# Designing a Minibinder Against an Aminotransferase Domain

The starting design was a 77-residue minibinder, two helices joined by a long loop, set against an aminotransferase class I/class II large domain-containing protein.

Target sequence: MVPLPVQNAMVAALSDESHVQQQSARYQNRRSILMPALTKSGFTIKHSEAGLYIWCTRNEDCWQSVDWFAALGVLVTPGSFYGDPSFIRIALTARDEQIKSVAERISA

Starting binder sequence: MSKKAKKLLKKLLKMMADYLKEAEKKGIKNPMLIGFPFEPPEVPDGDDEYDKQLVKDLKRMIRLVKKMKKEAEAAAA

This is the structural model for those sequences.
């Protein structure tokens, strides 16, 4: 006779793992949309397996990159905030439609 | 991070959130994309030199957001 709470704990654990995989797939998809556009624009991308963001550089002062994005209506974070003044950080936590819009703007 | 840097960061985050709410309410085409959760820099407390630079950078970011808002409003007119 198997206690019901043990069965429920096993189901809950499996549900948590499925949620983590769906979350990871969303960020991978957003990364796959944005990375080619960044590379075409001259950015070199540093990859992070667990990253909620893209860390990249165009071998210029980070504020030149930030200003370039701002002219396209996109706000990115200067790497000087993290002690690396030639890099920028782009969050992947934005909605999918926003990620697509950024890729389109920088590809134009 | 100093109290001054924390105040500037709060101001920046509020400006970005307020813009996104206003843009959605007004139905603005091609809104400014401030689509990042801004995570505060990992700066050790008491690093006075780094904090001074952070304050300068936060002020520059606030000015940039104001400029982007103004340009987005002009384009929507």
């Amino acid at each position: 006779m198997v206690p019901l709470p043990v069965q429920n704990a096993m189901v809950a654990a499996l549900s948590d793992e499925s949620h983590v995989q769906q979350q990871s797939a969303r960020y991978q998809n957003r990364r796959s949309i944005l990375m080619p556009a960044l590379t075409k624009s001259g950015f070199t991308i540093k990859h992070s397996e667990a990253g909620l963001y893209i860390w990249c550089t165009r071998n210029e002062d980070c504020w030149q990159s930030v200003d370039w994005f701002a002219a396209l209506g996109v706000l990115v974070t200067p790497g000087s905030f993290y002690g690396d003044p030639s890099f920028i950080r782009i969050a992947l936590t934005a909605r999918d439609e926003q990620i697509k819009s950024v890729a389109e703007r920088i590809s134009a | 991070m100093s109290k001054k840097a924390k105040k500037l960061l709060k101001k920046l985050l509020k400006m970005m959130a307020d813009y996104l709410k206003e843009a959605e309410k007004k139905g603005i085409k091609n809104p400014m994309l401030i689509g990042f959760p801004f995570e505060p820099p990992e700066v050790p407390d008491g690093d006075d030199e780094y904090d001074k630079q952070l304050v300068k950078d936060l002020k520059r970011m606030i000015r940039l957001v104001k400029k982007m808002k103004k340009e987005a409003e002009a384009a929507a007119a």

No experiments were involved; all structures and binding effects were computational predictions.

The binder's loop ran along the target, with Leu33 making backbone hydrogen bonds to target Gly73 and Leu75, and Glu39 forming a salt bridge with target Arg89. The second helix covered target Trp63, Ala70 and Phe81, while Met16 of the first helix touched target Leu75. Each round was compared with the reference, the best design up to that point.

## The loop and its flanking helices

In round 1, the combined M32Q, L33K, I34K and M61V change was predicted to hurt binding. Lys33 lost leucine's backbone hydrogen bonds, and Lys34 left target Leu75 to sit beside the similarly charged Arg95. Val61 kept methionine's partners, but the binder shifted position. Putting positive charges where greasy side chains had been probably unseated the loop.

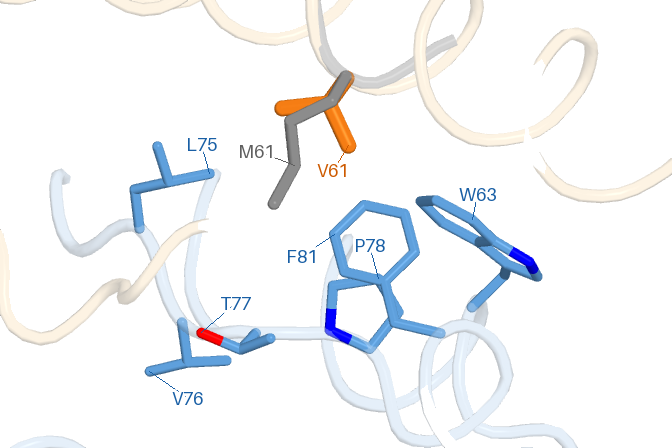
M61V near target Trp63, Leu75 and Pro78, with the old side chain in gray, the new one in orange and target residues in blue. In every panel, a dashed line is a polar contact in that particular model; a bond that most other predictions lack is treated as absent in the text.

Round 2's variant, with P37D, L64F and V65K, behaved in the model as a severely compromised binder. Pro37 had rested on target Ala91 and Leu64 on target Ala70, while Val65 grazed target Leu75. The variant could not be placed reliably, so there were no new contacts to explain the loss.

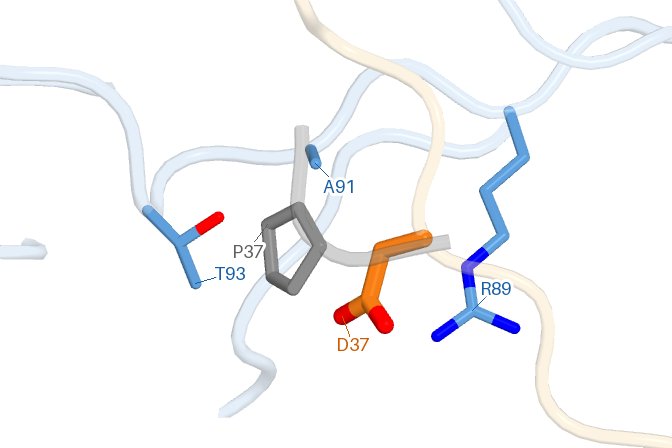
P37D near target Arg89, Ala91 and Thr93.

Round 3 introduced L33Y into the binder's loop, which strengthened predicted binding. Tyrosine kept the backbone hydrogen bonds and the contact with target Val74. It left target Arg105, reached Ala94, Gln98, Ile99 and Val102, and hydrogen-bonded to the backbone of Ala91. A larger ring with a polar tip apparently filled this largely nonpolar site better. This design became the reference.

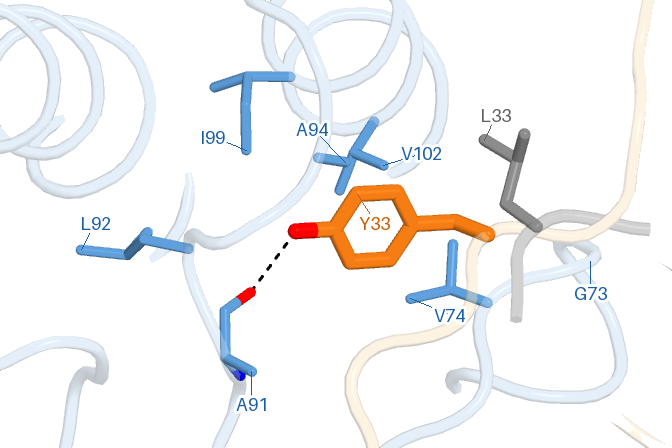
L33Y among target Val74, Ala91, Ala94, Ile99 and Val102.

Per the model, binding after round 4's M16Q, M32V and E71A moved downward. Gln16 gave up methionine's contact with target Leu75, Val32 settled against target Gly73, and position 71 remained off the interface. Binder Tyr33 also lost touch with target Ile99. Reduced nonpolar packing may have mattered, but no single mutation could be blamed.

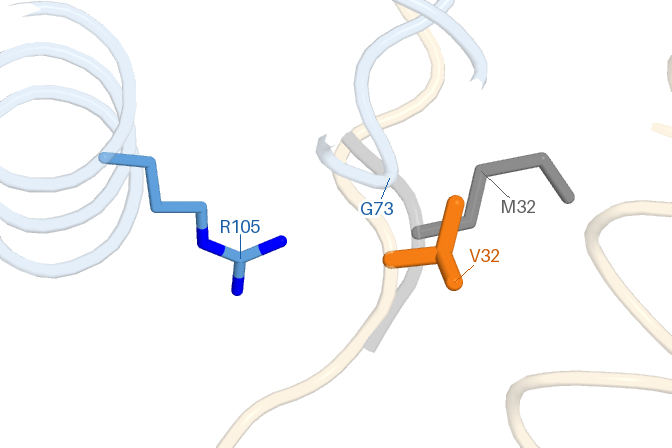
M32V near target Gly73 and Arg105.

Round 5's Y19F was expected to weaken binding. Neither ring at this first-helix position made lasting contact with the target. Yet binder Tyr33 lost its backbone hydrogen bonds to target Gly73 and Leu75, despite new packing on Leu75, and binder Pro31 lost its bond to target Arg105. Removing the hydroxyl seemed to disturb this particular loop arrangement indirectly.

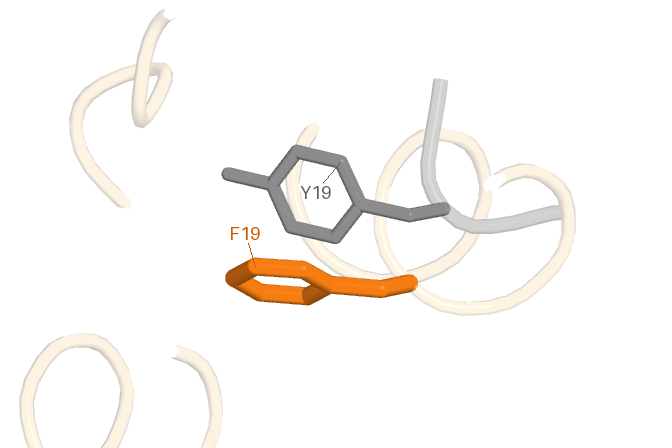
Y19F, with no target residue close enough to be drawn.

## The loop's backbone pairing

In round 6, our calculations indicated that N30P, M32V and F36M together favored complex formation. Pro30 took over the backbone hydrogen bond to target Arg105 from Pro31. Val32 now paired its backbone with target Gly73 and Leu75 and nestled against Gln98 and Val102, while Tyr33 lay on target Leu75. Met36 exchanged phenylalanine's packing on target Thr77 and Phe81 for a backbone bond to Thr93.

The loop appeared to have slid by one residue, perhaps helped by proline's stiffness and valine's preference for extended backbones. M32V had also been in round 4's weaker variant, so its value may have depended on its neighbors. All three mutations entered the reference.

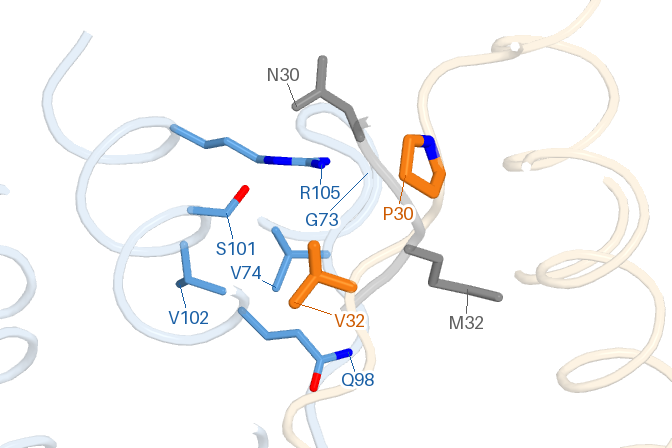
M32V and N30P near target Gly73, Gln98, Val102 and Arg105.

Round 7's M16Q, Y33F, G35N and E42P change was predicted to help binding. Asn35 preserved glycine's backbone bonds to target Leu75 and Thr77 and added packing along Leu75, Val76 and Thr77. Phe33 stayed on target Leu75, Gln16 only brushed it, and Pro42 remained off the interface. Binder Leu58 also gained contact with target Phe81, and Met68 with target Val74. The added packing plausibly helped, though credit belonged to the set, which was carried forward as the reference.

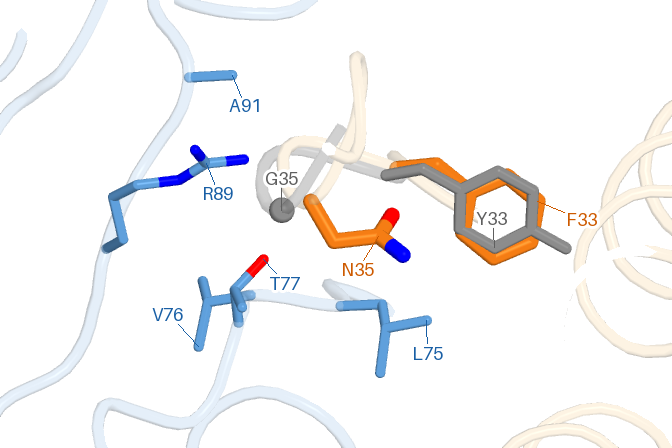
G35N and Y33F near target Leu75, Val76 and Thr77.

Round 8's variant, carrying K29D, I34M and N35Q, behaved computationally as a poorer binder. Asp29 removed a positive charge from beside target Arg105 but formed no salt bridge. Met34 kept isoleucine's contacts with target Val74, Ile90 and Val102 but lost Val76, and Gln35 lost asparagine's backbone bonds. The longer side chains may have kept the loop from lying snugly.

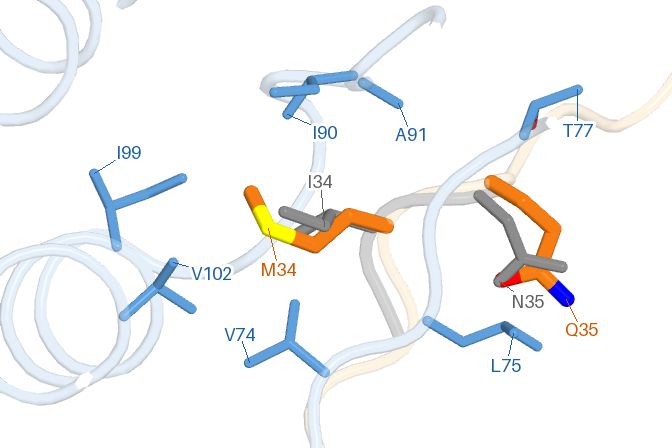
I34M and N35Q near target Val74, Leu75, Thr77 and Ile90.

## Around target Trp63, Phe81 and Tyr82

Round 9 placed P30V, L58V and L64I in the binder, leaving predicted binding about as it was. Val30 retained the bond to target Arg105, which used the backbone and evidently did not require proline. The shorter Val58 scarcely reached target Phe81, and position 64 switched from target Ala70 to Trp63. These nonpolar swaps seemed tolerated, but the reference was kept.

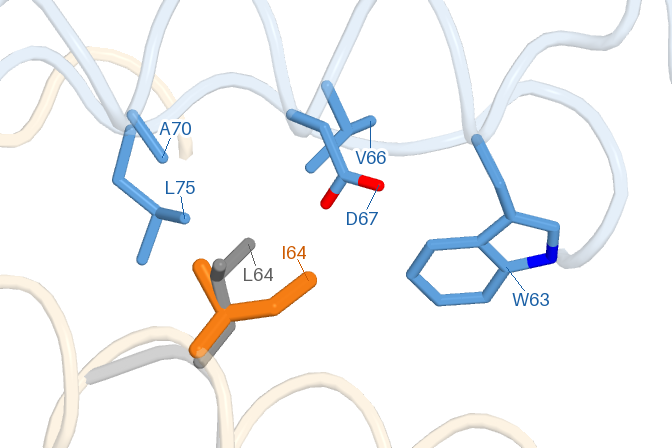
L64I near target Trp63, Asp67 and Ala70.

After round 10's P30F, P31A, F33Y and E39Q, modelled binding moved downward. Positions 30, 31 and 33 kept their contacts. Gln39 held its backbone bond to target Tyr82 but lost glutamate's hydrogen bond and packing with target Tyr53. A carboxylate may have been the better partner for that hydroxyl, although removing the prolines could also have loosened the loop.

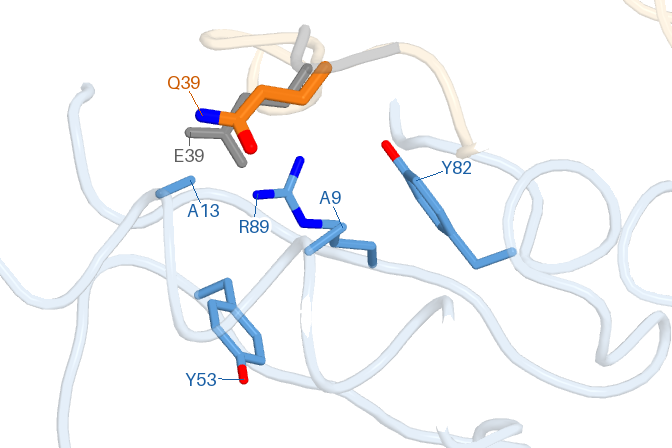
E39Q near target Tyr53, Tyr82 and Arg89.

In round 11, F33Y, P37Q and D57Q were expected to weaken binding greatly. Tyr33 stayed on target Leu75, and Gln57 kept aspartate's partners while adding contact with target Ser80. Gln37, however, lost proline's backbone bond to target Arg89 and most of its contact with Thr93, and binder Asn35 came away from target Val76 and Thr77. These losses suggested that proline had helped shape the loop.

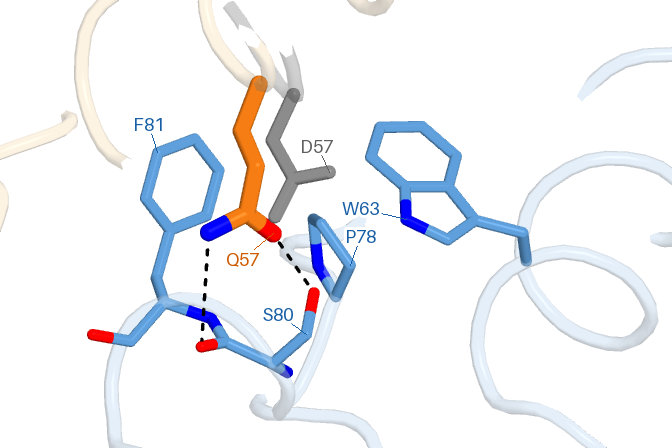
D57Q near target Trp63, Ser80 and Phe81.

## The loop and helices in combination

Round 12 revisited Y19F, and our calculations indicated that it was roughly neutral toward complex formation. Position 19 again stayed off the target. Binder Leu54 lost contact with target Phe81, but the loop's hydrogen bonds survived, unlike in round 5. The same mutation could thus act differently in different backgrounds. The reference kept Tyr19.

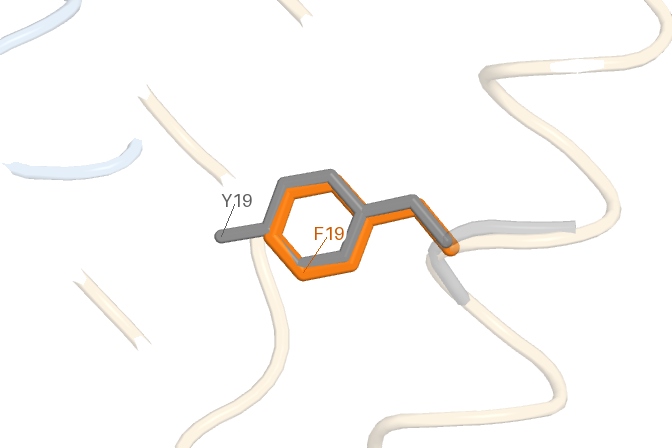
Y19F, with no target residue near enough to be shown.

Round 13's N35D, D57S, R60V and M61L change was predicted to hurt binding badly. Asp35 gained a salt bridge with target Arg89 but lost its backbone pairing with Leu75, and binder Ile34 lost its pairing with target Ala91. Val60 still touched target Trp63, but Ser57 dropped the hydrogen bond to target Ser80, and Leu61 no longer reached target Leu75 or Pro78. The salt bridge apparently could not offset losses in both loop and helix.

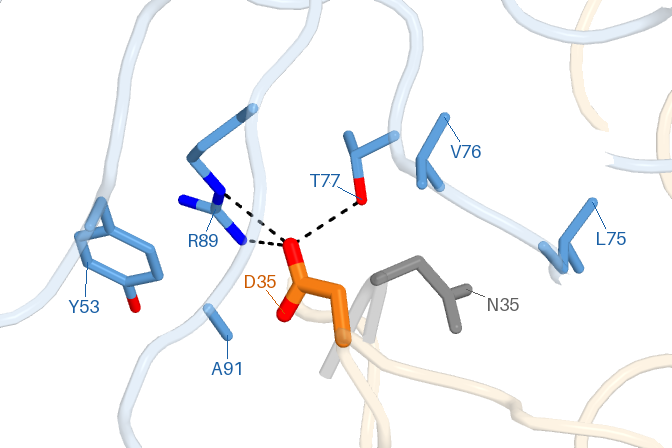
N35D near target Leu75, Thr77, Arg89 and Ala91.

Round 14's variant, with K29I, F33L, E39H and D57Y, behaved in the model as a far poorer binder. No dependable complex emerged, leaving the cause uncertain. The mutations removed the acidic groups that had bonded to target Tyr53 and Ser80, and a bulky Tyr57 might have crowded target Trp63 and Phe81.

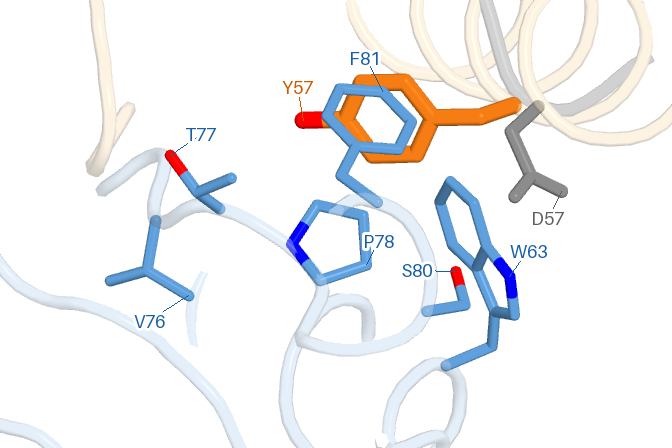
D57Y, with the variant laid onto the earlier design's pose, near target Trp63, Ser80 and Phe81.

Round 15 made N35M alone in the binder, which weakened predicted binding. Methionine still touched target Leu75 and Thr77 but lost Val76 and the backbone hydrogen bonds. Glutamine and aspartate had also lost the pairing with target Leu75, suggesting that a short, uncharged residue best let this backbone approach the target.

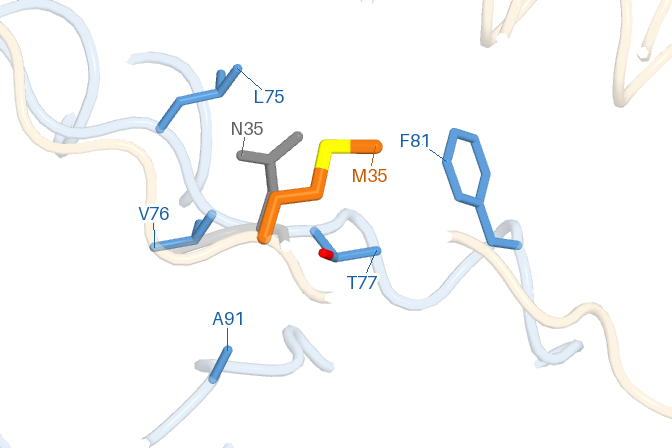
N35M near target Leu75, Val76 and Thr77.

## Around target Gly73 and Val102

Per the model, binding after round 16's V32Q, Y50V and M68Y moved sharply downward. Gln32 lost valine's backbone pairing and its seat on target Gln98 and Val102. Val50 could not replace tyrosine's hydrogen bond to the backbone of target Phe81, and Tyr68 kept target Ala70 but left Gly73, Val74 and Leu75. The binder shifted, probably because several anchors failed together.

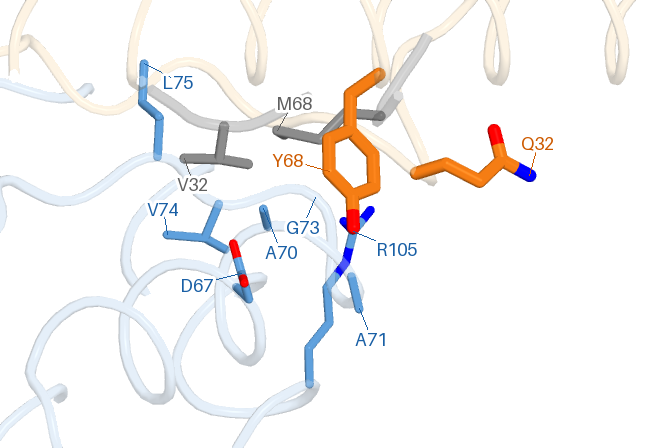
M68Y and V32Q near target Ala70, Gly73, Leu75 and Arg105.

Round 17's V32I was expected to leave binding essentially unchanged. Isoleucine retained the backbone pairing and the contact with target Val102, while trading target Gln98 for Ser101 and Arg105. Either β-branched, nonpolar side chain seemed to suit the site, and Val32 remained in the reference.

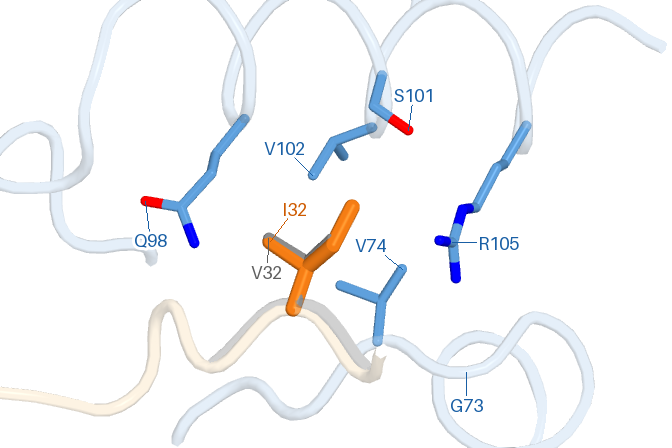
V32I near target Gly73, Ser101, Val102 and Arg105.

In round 18, our calculations indicated that K29Y, V32F and M68L strongly disfavored complex formation. Phe32 left target Gln98 and Val102 for Val74 and Leu75, keeping its backbone pairing only with Gly73. Tyr29 moved to target Arg95, Leu68 lost target Gly73 and Val74, and the binder sat differently. The ring may have been too bulky for valine's place, though it was never tested alone.

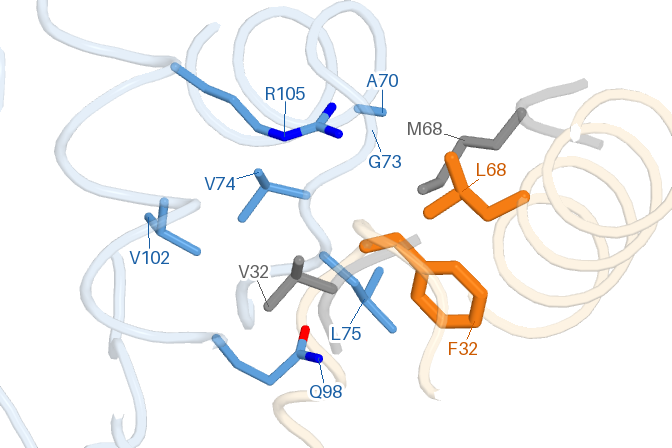
V32F and M68L near target Ala70, Gly73, Leu75 and Val102.

## The interface as a whole

The best design came from round 7. It differed from the start by M16Q, N30P, M32V, L33F, G35N, F36M and E42P, and was predicted to bind far better, with a confidently modelled interface.

Final binder sequence: MSKKAKKLLKKLLKMQADYLKEAEKKGIKPPVFINMPFEPPPVPDGDDEYDKQLVKDLKRMIRLVKKMKKEAEAAAA

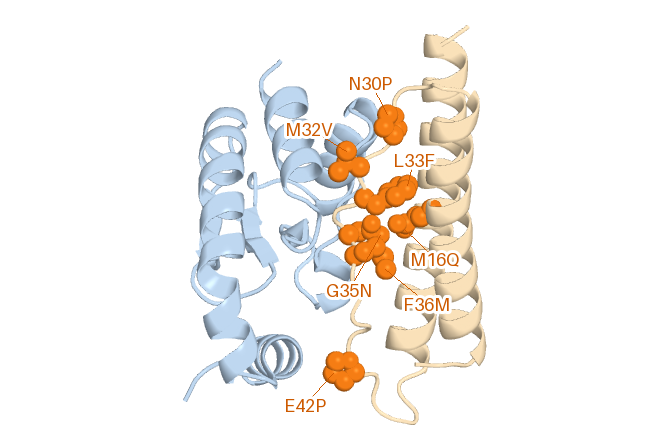
The final complex, with the target in pale blue, the binder in pale orange and side chains that differ from the start as orange spheres.

Above all, the predictions favored a loop whose backbone paired with target Gly73, Leu75 and Ala91. Its preferred side chains were valine or isoleucine at 32 against target Val102, isoleucine at 34 among target Val74, Val76 and Ile90, and a short, neutral asparagine at 35. The best design also had an aromatic ring at 33 on target Leu75, proline at 37 and glutamate at 39 for target Tyr53.

Beyond the loop, the favored design used Tyr50 and Asp57 to hydrogen-bond with target Phe81 and Ser80, and flexible, nonpolar Met61 and Met68 to cover the target surface around Trp63, Ala70 and Leu75. Most of these preferences were inferred from grouped mutations.

The predictions argued against lysines at 33 and 34, long or charged residues at 35, glutamine or phenylalanine at 32, and replacing Pro37. Across the rounds, they tended to favor intact backbone pairing over a new side-chain contact gained at its expense.